Side-chain replacements in a nanobody modelled against the regulator CbI

The target was the bacterial alkanesulfonate utilization operon LysR-family regulator CbI, possibly just one domain of it, and the binder was a 125-residue nanobody. Every structure and binding outcome described here was computed, and none was measured.

Target sequence: MNFQQLKIIREAARQDYNLTEVANMLYTSQSGVSRHIRELEEELGIEIFIRRGKRLLGMTEPGKALLSIAERILNEAQ

Starting design: QVQLVESGGGVVQTGDSLMLSCTVSGHTSGILMMGWFRQTPRKQREFVAAIIVFDGRIIYGNSVKGRFTVSRDNAKNMVYLRMNSLKPEDTAVYFCAVLRKQLDDSGSLRVYRYWGQGTQVTVSS

Structure prediction before any mutation:
Amino acid sequence: MNFQQLKIIREAARQDYNLTEVANMLYTSQSGVSRHIRELEEELGIEIFIRRGKRLLGMTEPGKALLSIAERILNEAQ
Amino acid sequence: QVQLVESGGGVVQTGDSLMLSCTVSGHTSGILMMGWFRQTPRKQREFVAAIIVFDGRIIYGNSVKGRFTVSRDNAKNMVYLRMNSLKPEDTAVYFCAVLRKQLDDSGSLRVYRYWGQGTQVTVSS
Repeated sequence: MNFQQLKIIREAARQDYNLTEVANMLYTSQSGVSRHIRELEEELGIEIFIRRGKRLLGMTEPGKALLSIAERILNEAQ
Repeated sequence: QVQLVESGGGVVQTGDSLMLSCTVSGHTSGILMMGWFRQTPRKQREFVAAIIVFDGRIIYGNSVKGRFTVSRDNAKNMVYLRMNSLKPEDTAVYFCAVLRKQLDDSGSLRVYRYWGQGTQVTVSS
């Protein structure tokens, strides 16, 4: 899990799970954001986000734990 | 780099309690989260419980909330899972897991996930 993936987790929570807005805020494509999320969930072996089809609705409990970690790491890097 | 060894698995009856332990050794600086997952042959790996190291917050999976307790011994780098009121649905291989921050070869900060080999818990009817 790298800094870009940490930023994507944090930004998803900030943008109410709208991946188009996440991509806009991070200066990248929506398809790239979606790929990073899938790769991260596969790497960790957990679901981070609650889904209905392709739409993200919120975070799972392990997803909320990762959000706390991402916020801590990204704030320390500033 | 990080080594995880689970113990305490076994065969028990419905309603019994069991305690799993995990010894975390090797490069243990930078651990962010310590916890437990479980796996059955028919399902994806399921989150059970974790401790967030920097604030001590504990997170439980919905299926085990109120029945399982996670704890740690900071001095010994150990994490425990106490499982009460066990059900046949709790039958699985239980894995200890950690997330650790560390620098990669280019000097960039990354977070890595480590697994143990797992311990079998079987709950009979």

Residues are numbered sequentially along each chain, without an antibody numbering scheme. In the starting model, the binder's CDR1 and CDR2 lay along a target helix. L32 touched target I69 and I73, M33 touched I69, I52 met A65, and F54 covered S68, I69 and R72. Binder R57 hydrogen-bonded to target S68, and I59 rested against E61. Framework residues F37 and F47 met target I46 and P62, respectively.

In CDR3, K101 formed a salt bridge with target E76, L109 leaned on F3, and V111 lay against M1, paired with it backbone to backbone. Binder R113 touched target E43 and L44 and hydrogen-bonded to the E43 backbone. Each variant was made from the best design so far, called the working design, and compared with it.

L99K and L109Y, both in CDR3, were evaluated together for their effect on predicted binding, and the call was strongly unfavorable. L99 had grazed target L66 and I69, and L109 had met F3, but the variant could not be placed reliably on the target. A charge beside nonpolar residues or a bulky ring beside F3 could each have been responsible. The starting design was kept.

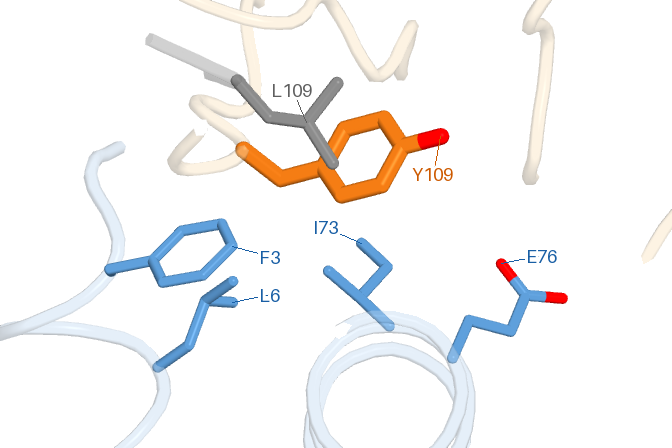
L109Y laid onto the earlier design's pose near target F3, L6, I73 and E76, with the old side chain gray, the new one orange and target residues blue. Only one of the repeated predictions is pictured each time, with dashes for its possible hydrogen bonds; only those that persist from model to model count as bonds in the text.

With F54I in CDR2 and R113K in CDR3, the binder's modelled hold on the target loosened. I54 kept target R72 but lost S68 and I69, suggesting that the aromatic ring spanned the helix better. K113 lost target E43 and hydrogen-bonded to the L44 backbone instead. Binder I52 gained contact with target I69, but the pair was dropped.

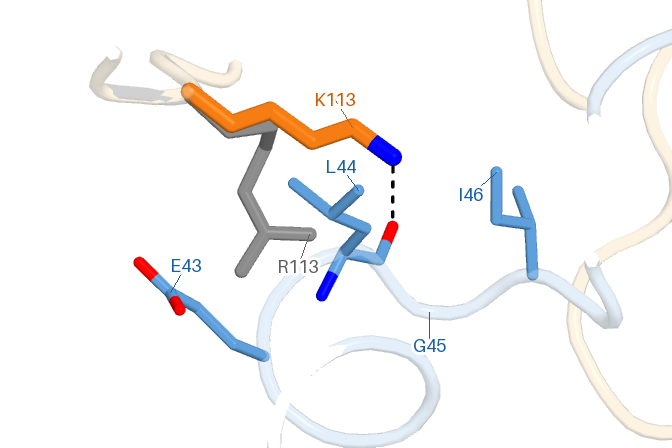
R113K beside target E43, L44, G45 and I46.

The variant with I52N in CDR2 and V111I in CDR3 was predicted to leave the binder far less able to bind. No dependable arrangement of the complex emerged. Asparagine put a polar amide where I52 had met the methyl group of target A65, while isoleucine added bulk where V111 had paired with M1. Either could have disturbed the fit, and neither was retained.

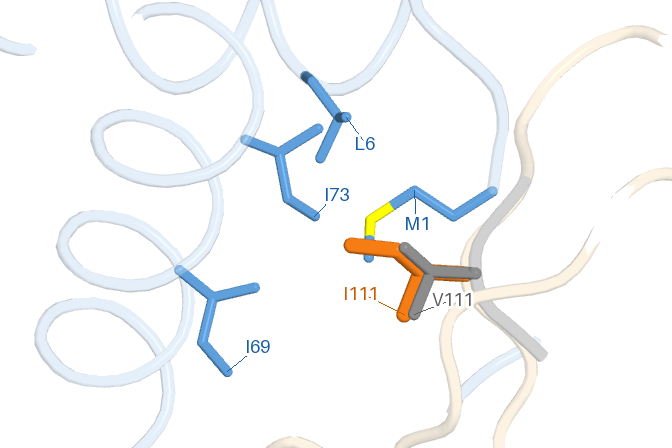
V111I laid onto the earlier design's pose near target M1, L6, I69 and I73.

For L32E in CDR1 with R57W in CDR2, the computed call was unfavorable, and the binder's position became uncertain. Glutamate brought a charge to the site that had touched target I69 and I73, and tryptophan replaced the arginine bonded to S68. Both were plausible costs, and the working design stood.

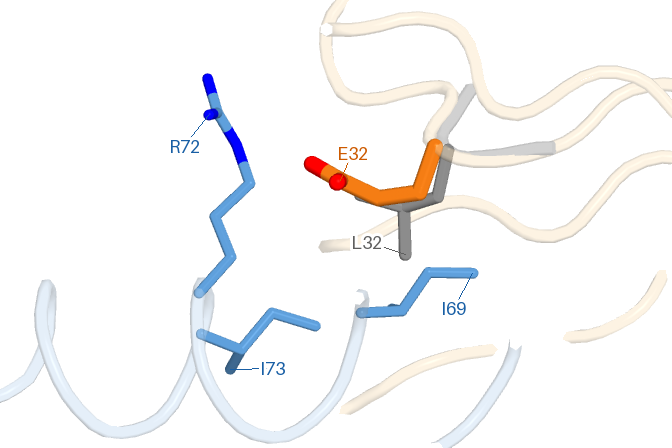
L32E near target I69, R72 and I73.

With L32I in CDR1 and I52G in CDR2, the predicted hold loosened greatly. The model offered no trustworthy placement. Isoleucine kept the nonpolar character facing target I69 and I73 but changed the branching, whereas glycine removed the side chain facing A65 and may have made the loop more flexible. Both were discarded.

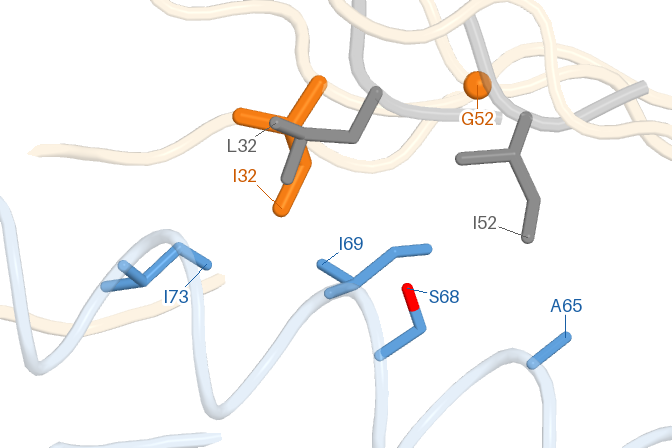
L32I and I52G near target A65, S68, I69 and I73.

I52Q alone, in CDR2, was expected to leave the binder much less able to bind, and again no reliable complex formed. This isolated position 52 as sensitive. A longer, polar side chain probably suited the small nonpolar surface of target A65 poorly, so I52 stayed.

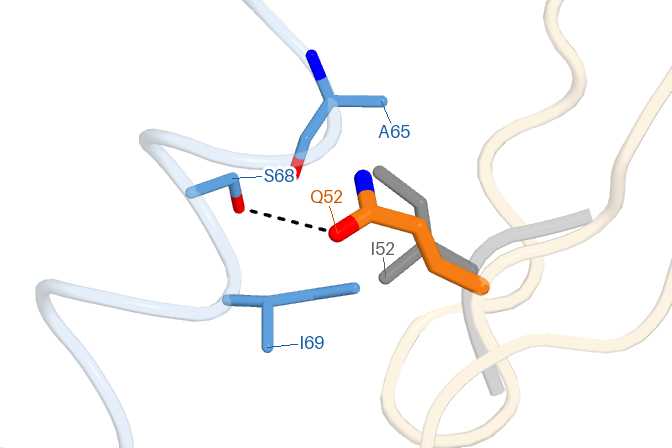
I52Q near target A65, S68 and I69.

L109I in CDR3 was evaluated alone, and the prediction was favorable. The leucine had touched target F3, and the isoleucine reached both F3 and I73. Binder R110 also gained contact with target N2. Moving the branch closer to the backbone apparently fitted this nonpolar patch better without adding bulk. The variant became the working design.

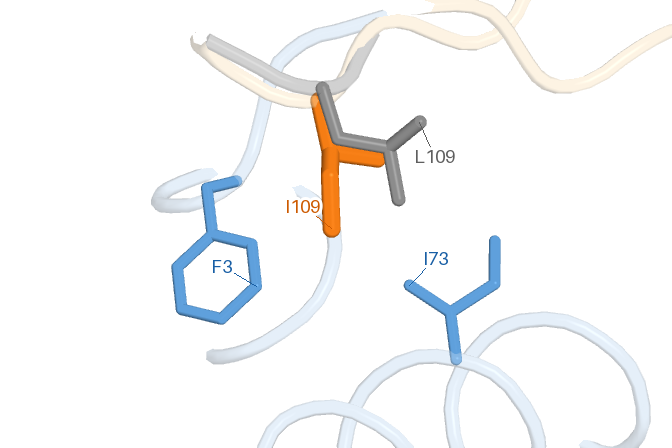
L109I beside target F3 and I73.

With I52T in CDR2 and L99V in CDR3, the computed hold weakened sharply, leaving no credible binding position. Threonine introduced a hydroxyl opposite target A65, and valine shortened a side chain that had only just reached L66 and I69. Their effects could not be separated, and neither was carried forward.

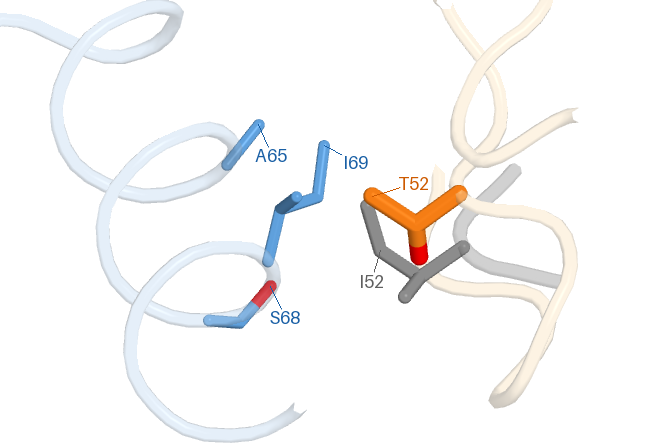
I52T near target A65, S68 and I69.

The variant with I52V in CDR2 and R113Q in CDR3 was predicted to be better able to bind. V52 only brushed target A65 and I69. R113 had by then been hydrogen-bonded to the target L44 backbone, and Q113 kept the contact without that bond. Elsewhere, binder F37 gained target G45, F47 gained I46, and R57 traded its bond to S68 for one to the K64 backbone. The smaller side chains may have let the framework settle closer, though neither could be credited alone. Both entered the working design.

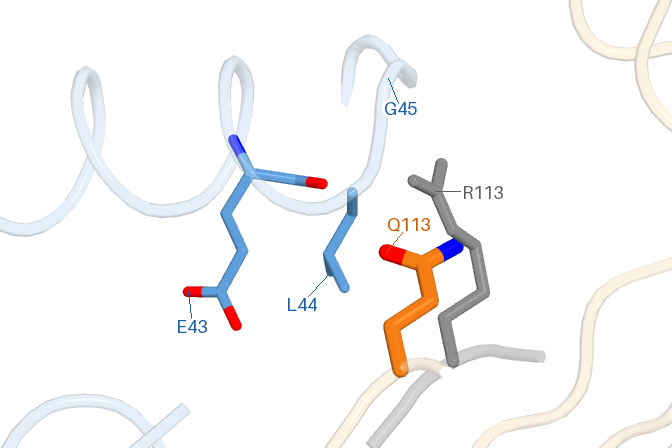
R113Q beside target E43, L44 and G45.

For G56D in CDR2, the computed call was neutral. Neither glycine nor aspartate made lasting contact with the target, which probably explained why the added charge mattered little. G56 was kept.

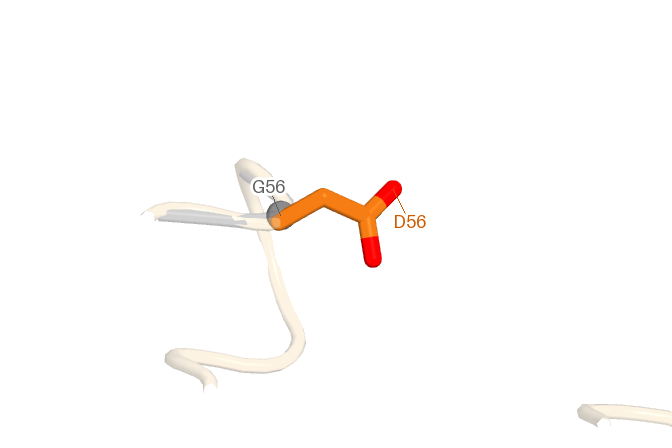
G56D, with no target residue close enough to be drawn.

With L32Y in CDR1, R57N in CDR2 and R110G in CDR3, the modelled hold became far looser. The binder no longer had a well-defined place on the target. The replacements put a large ring against target I69, shortened the side chain bonded to the K64 backbone, and removed the one touching N2. Any of these could have contributed, and all were dropped.

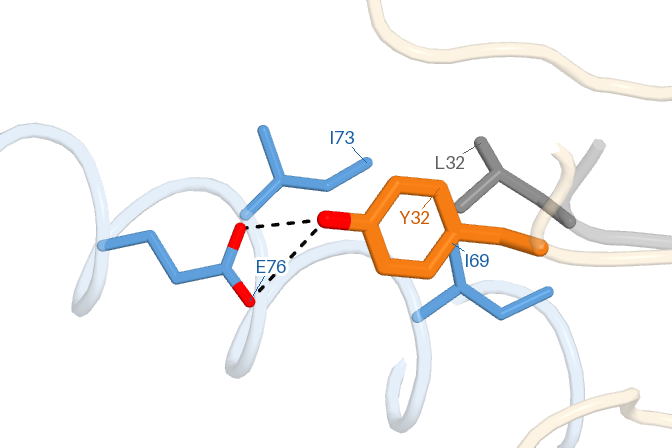
L32Y near target I69, I73 and E76.

The variant with G30N in CDR1, I58E in CDR2 and R110V in CDR3 was expected to be better able to bind. Positions 30 and 58 had no persistent target contact before or after, and V110 merely skimmed target M1 and N2, where R110 had rested against N2. The contacts did not explain the gain. All three joined the working design.

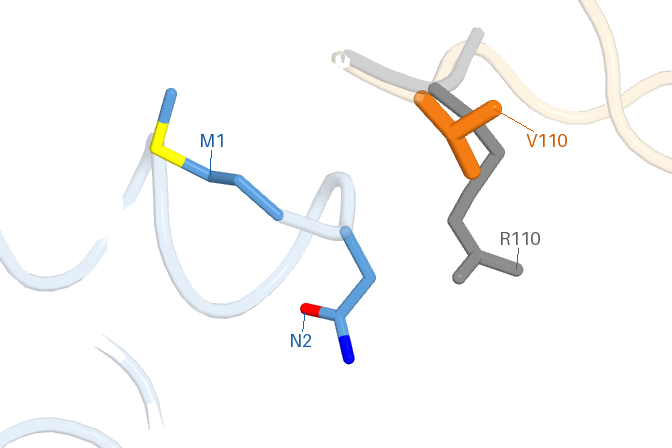
R110V near target M1 and N2.

L32Q in CDR1 and Y112K in CDR3 were evaluated together, and the predicted effect was favorable. Q32 touched target I69 as the leucine had, presumably through its methylene groups, while neither residue at 112 engaged the target steadily. Again the contacts gave no clear reason. Both replacements were carried forward.

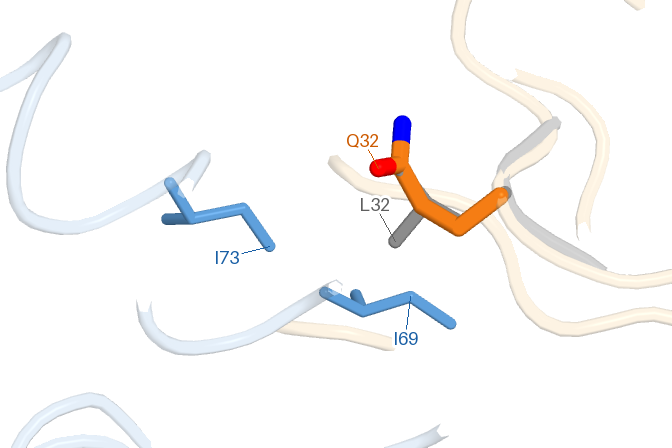
L32Q beside target I69 and I73.

With F54D and I59V in CDR2 and L99W in CDR3, the predicted hold loosened. D54 formed a salt bridge with target R72 but gave up S68 and I69. V59 kept target E61 and A65 but lost P62. W99 made only glancing contact with target L44 and I46, as L99 had with L44 and L66, and binder V110 gained firmer contact with N2. The new charge pair seemed not to repay the lost packing, and the working design was unchanged.

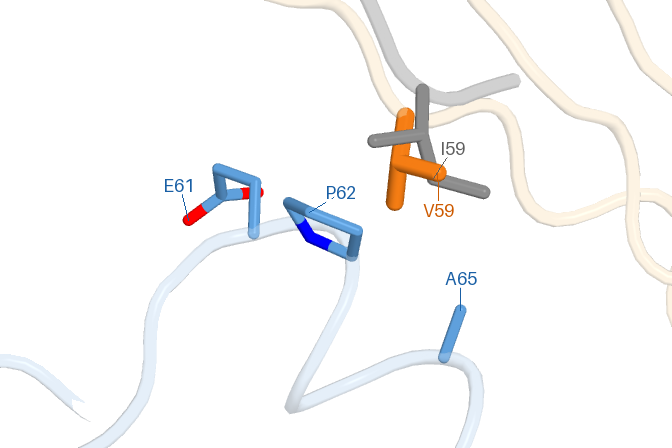
I59V near target E61, P62 and A65.

The variant with L99R and K101R, both in CDR3, was computed to be far less able to bind and could not be positioned with confidence. Arginine at 99 brought a charge near target L44 and L66. At 101 it preserved the charge but reshaped a side chain that had both touched target I73 and bridged to E76. The cause remained unresolved, and both were set aside.

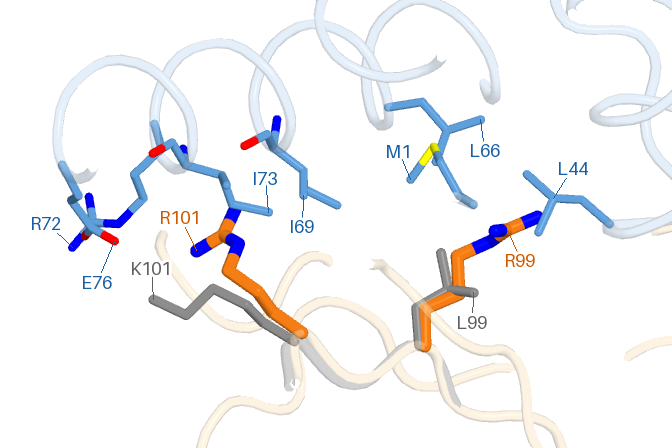
L99R and K101R laid onto the earlier design's pose near target L44, L66, I73 and E76, among others.

For V52T, R57H and I59L, all in CDR2, the predicted call was strongly unfavorable. T52 had only faint contact with target A65, where V52 had sat firmly. H57 lost the light contacts of R57 with target K64, A65 and S68, L59 lost P62, and binder F54 lost I69. The loop appeared to have eased away from the helix, and the variant was not kept.

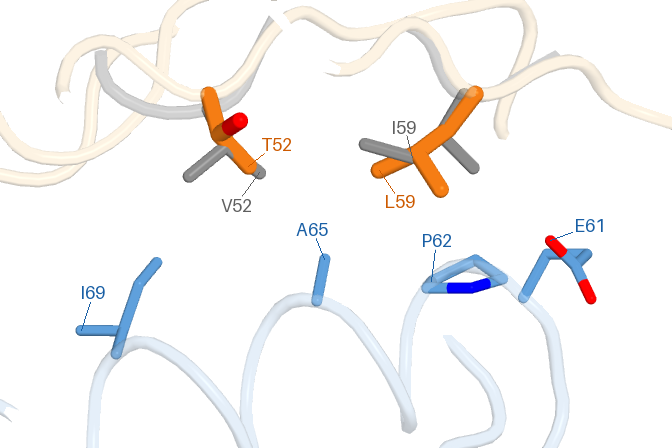
I59L and V52T near target E61, P62, A65 and I69.

The best design overall carried G30N, L32Q, I52V, I58E, L109I, R110V, Y112K and R113Q. It was predicted to bind far better than the starting design, with a confidently modelled interface.

Final design: QVQLVESGGGVVQTGDSLMLSCTVSGHTSNIQMMGWFRQTPRKQREFVAAIVVFDGREIYGNSVKGRFTVSRDNAKNMVYLRMNSLKPEDTAVYFCAVLRKQLDDSGSIVVKQYWGQGTQVTVSS

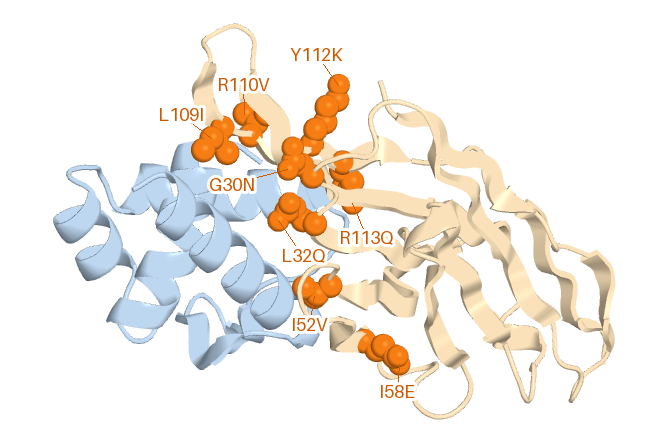
The whole final complex, with the target pale blue, the binder pale orange and side chains differing from the start as orange spheres.

Taken together, the predictions favored close, largely nonpolar coverage of the target helix from E61 to E76. Binder position 52 suited a compact hydrophobic side chain, valine or isoleucine, against target A65. F54 spanned target S68, I69 and R72, I59 covered E61, P62 and A65, and Q32 and M33 shared I69. K101 combined contact with target I73 and a salt bridge to E76.

At the target's N-terminus, the predictions favored isoleucine at binder 109, touching F3 and I73, the only gain traced to a single replacement. In the final model, the backbones of binder I109 and V111 paired with target F3 and M1, respectively, and V111 also reached L6. Framework F37 and F47 covered target G45, I46 and P62 between them, and Q113 hydrogen-bonded to the L44 backbone.

The predictions argued against polar residues or glycine at binder 52, removing the ring at 54, and replacing R57, I59 or L99. Of these cautions, only I52Q was tested alone, so the rest remained inferences from combined replacements.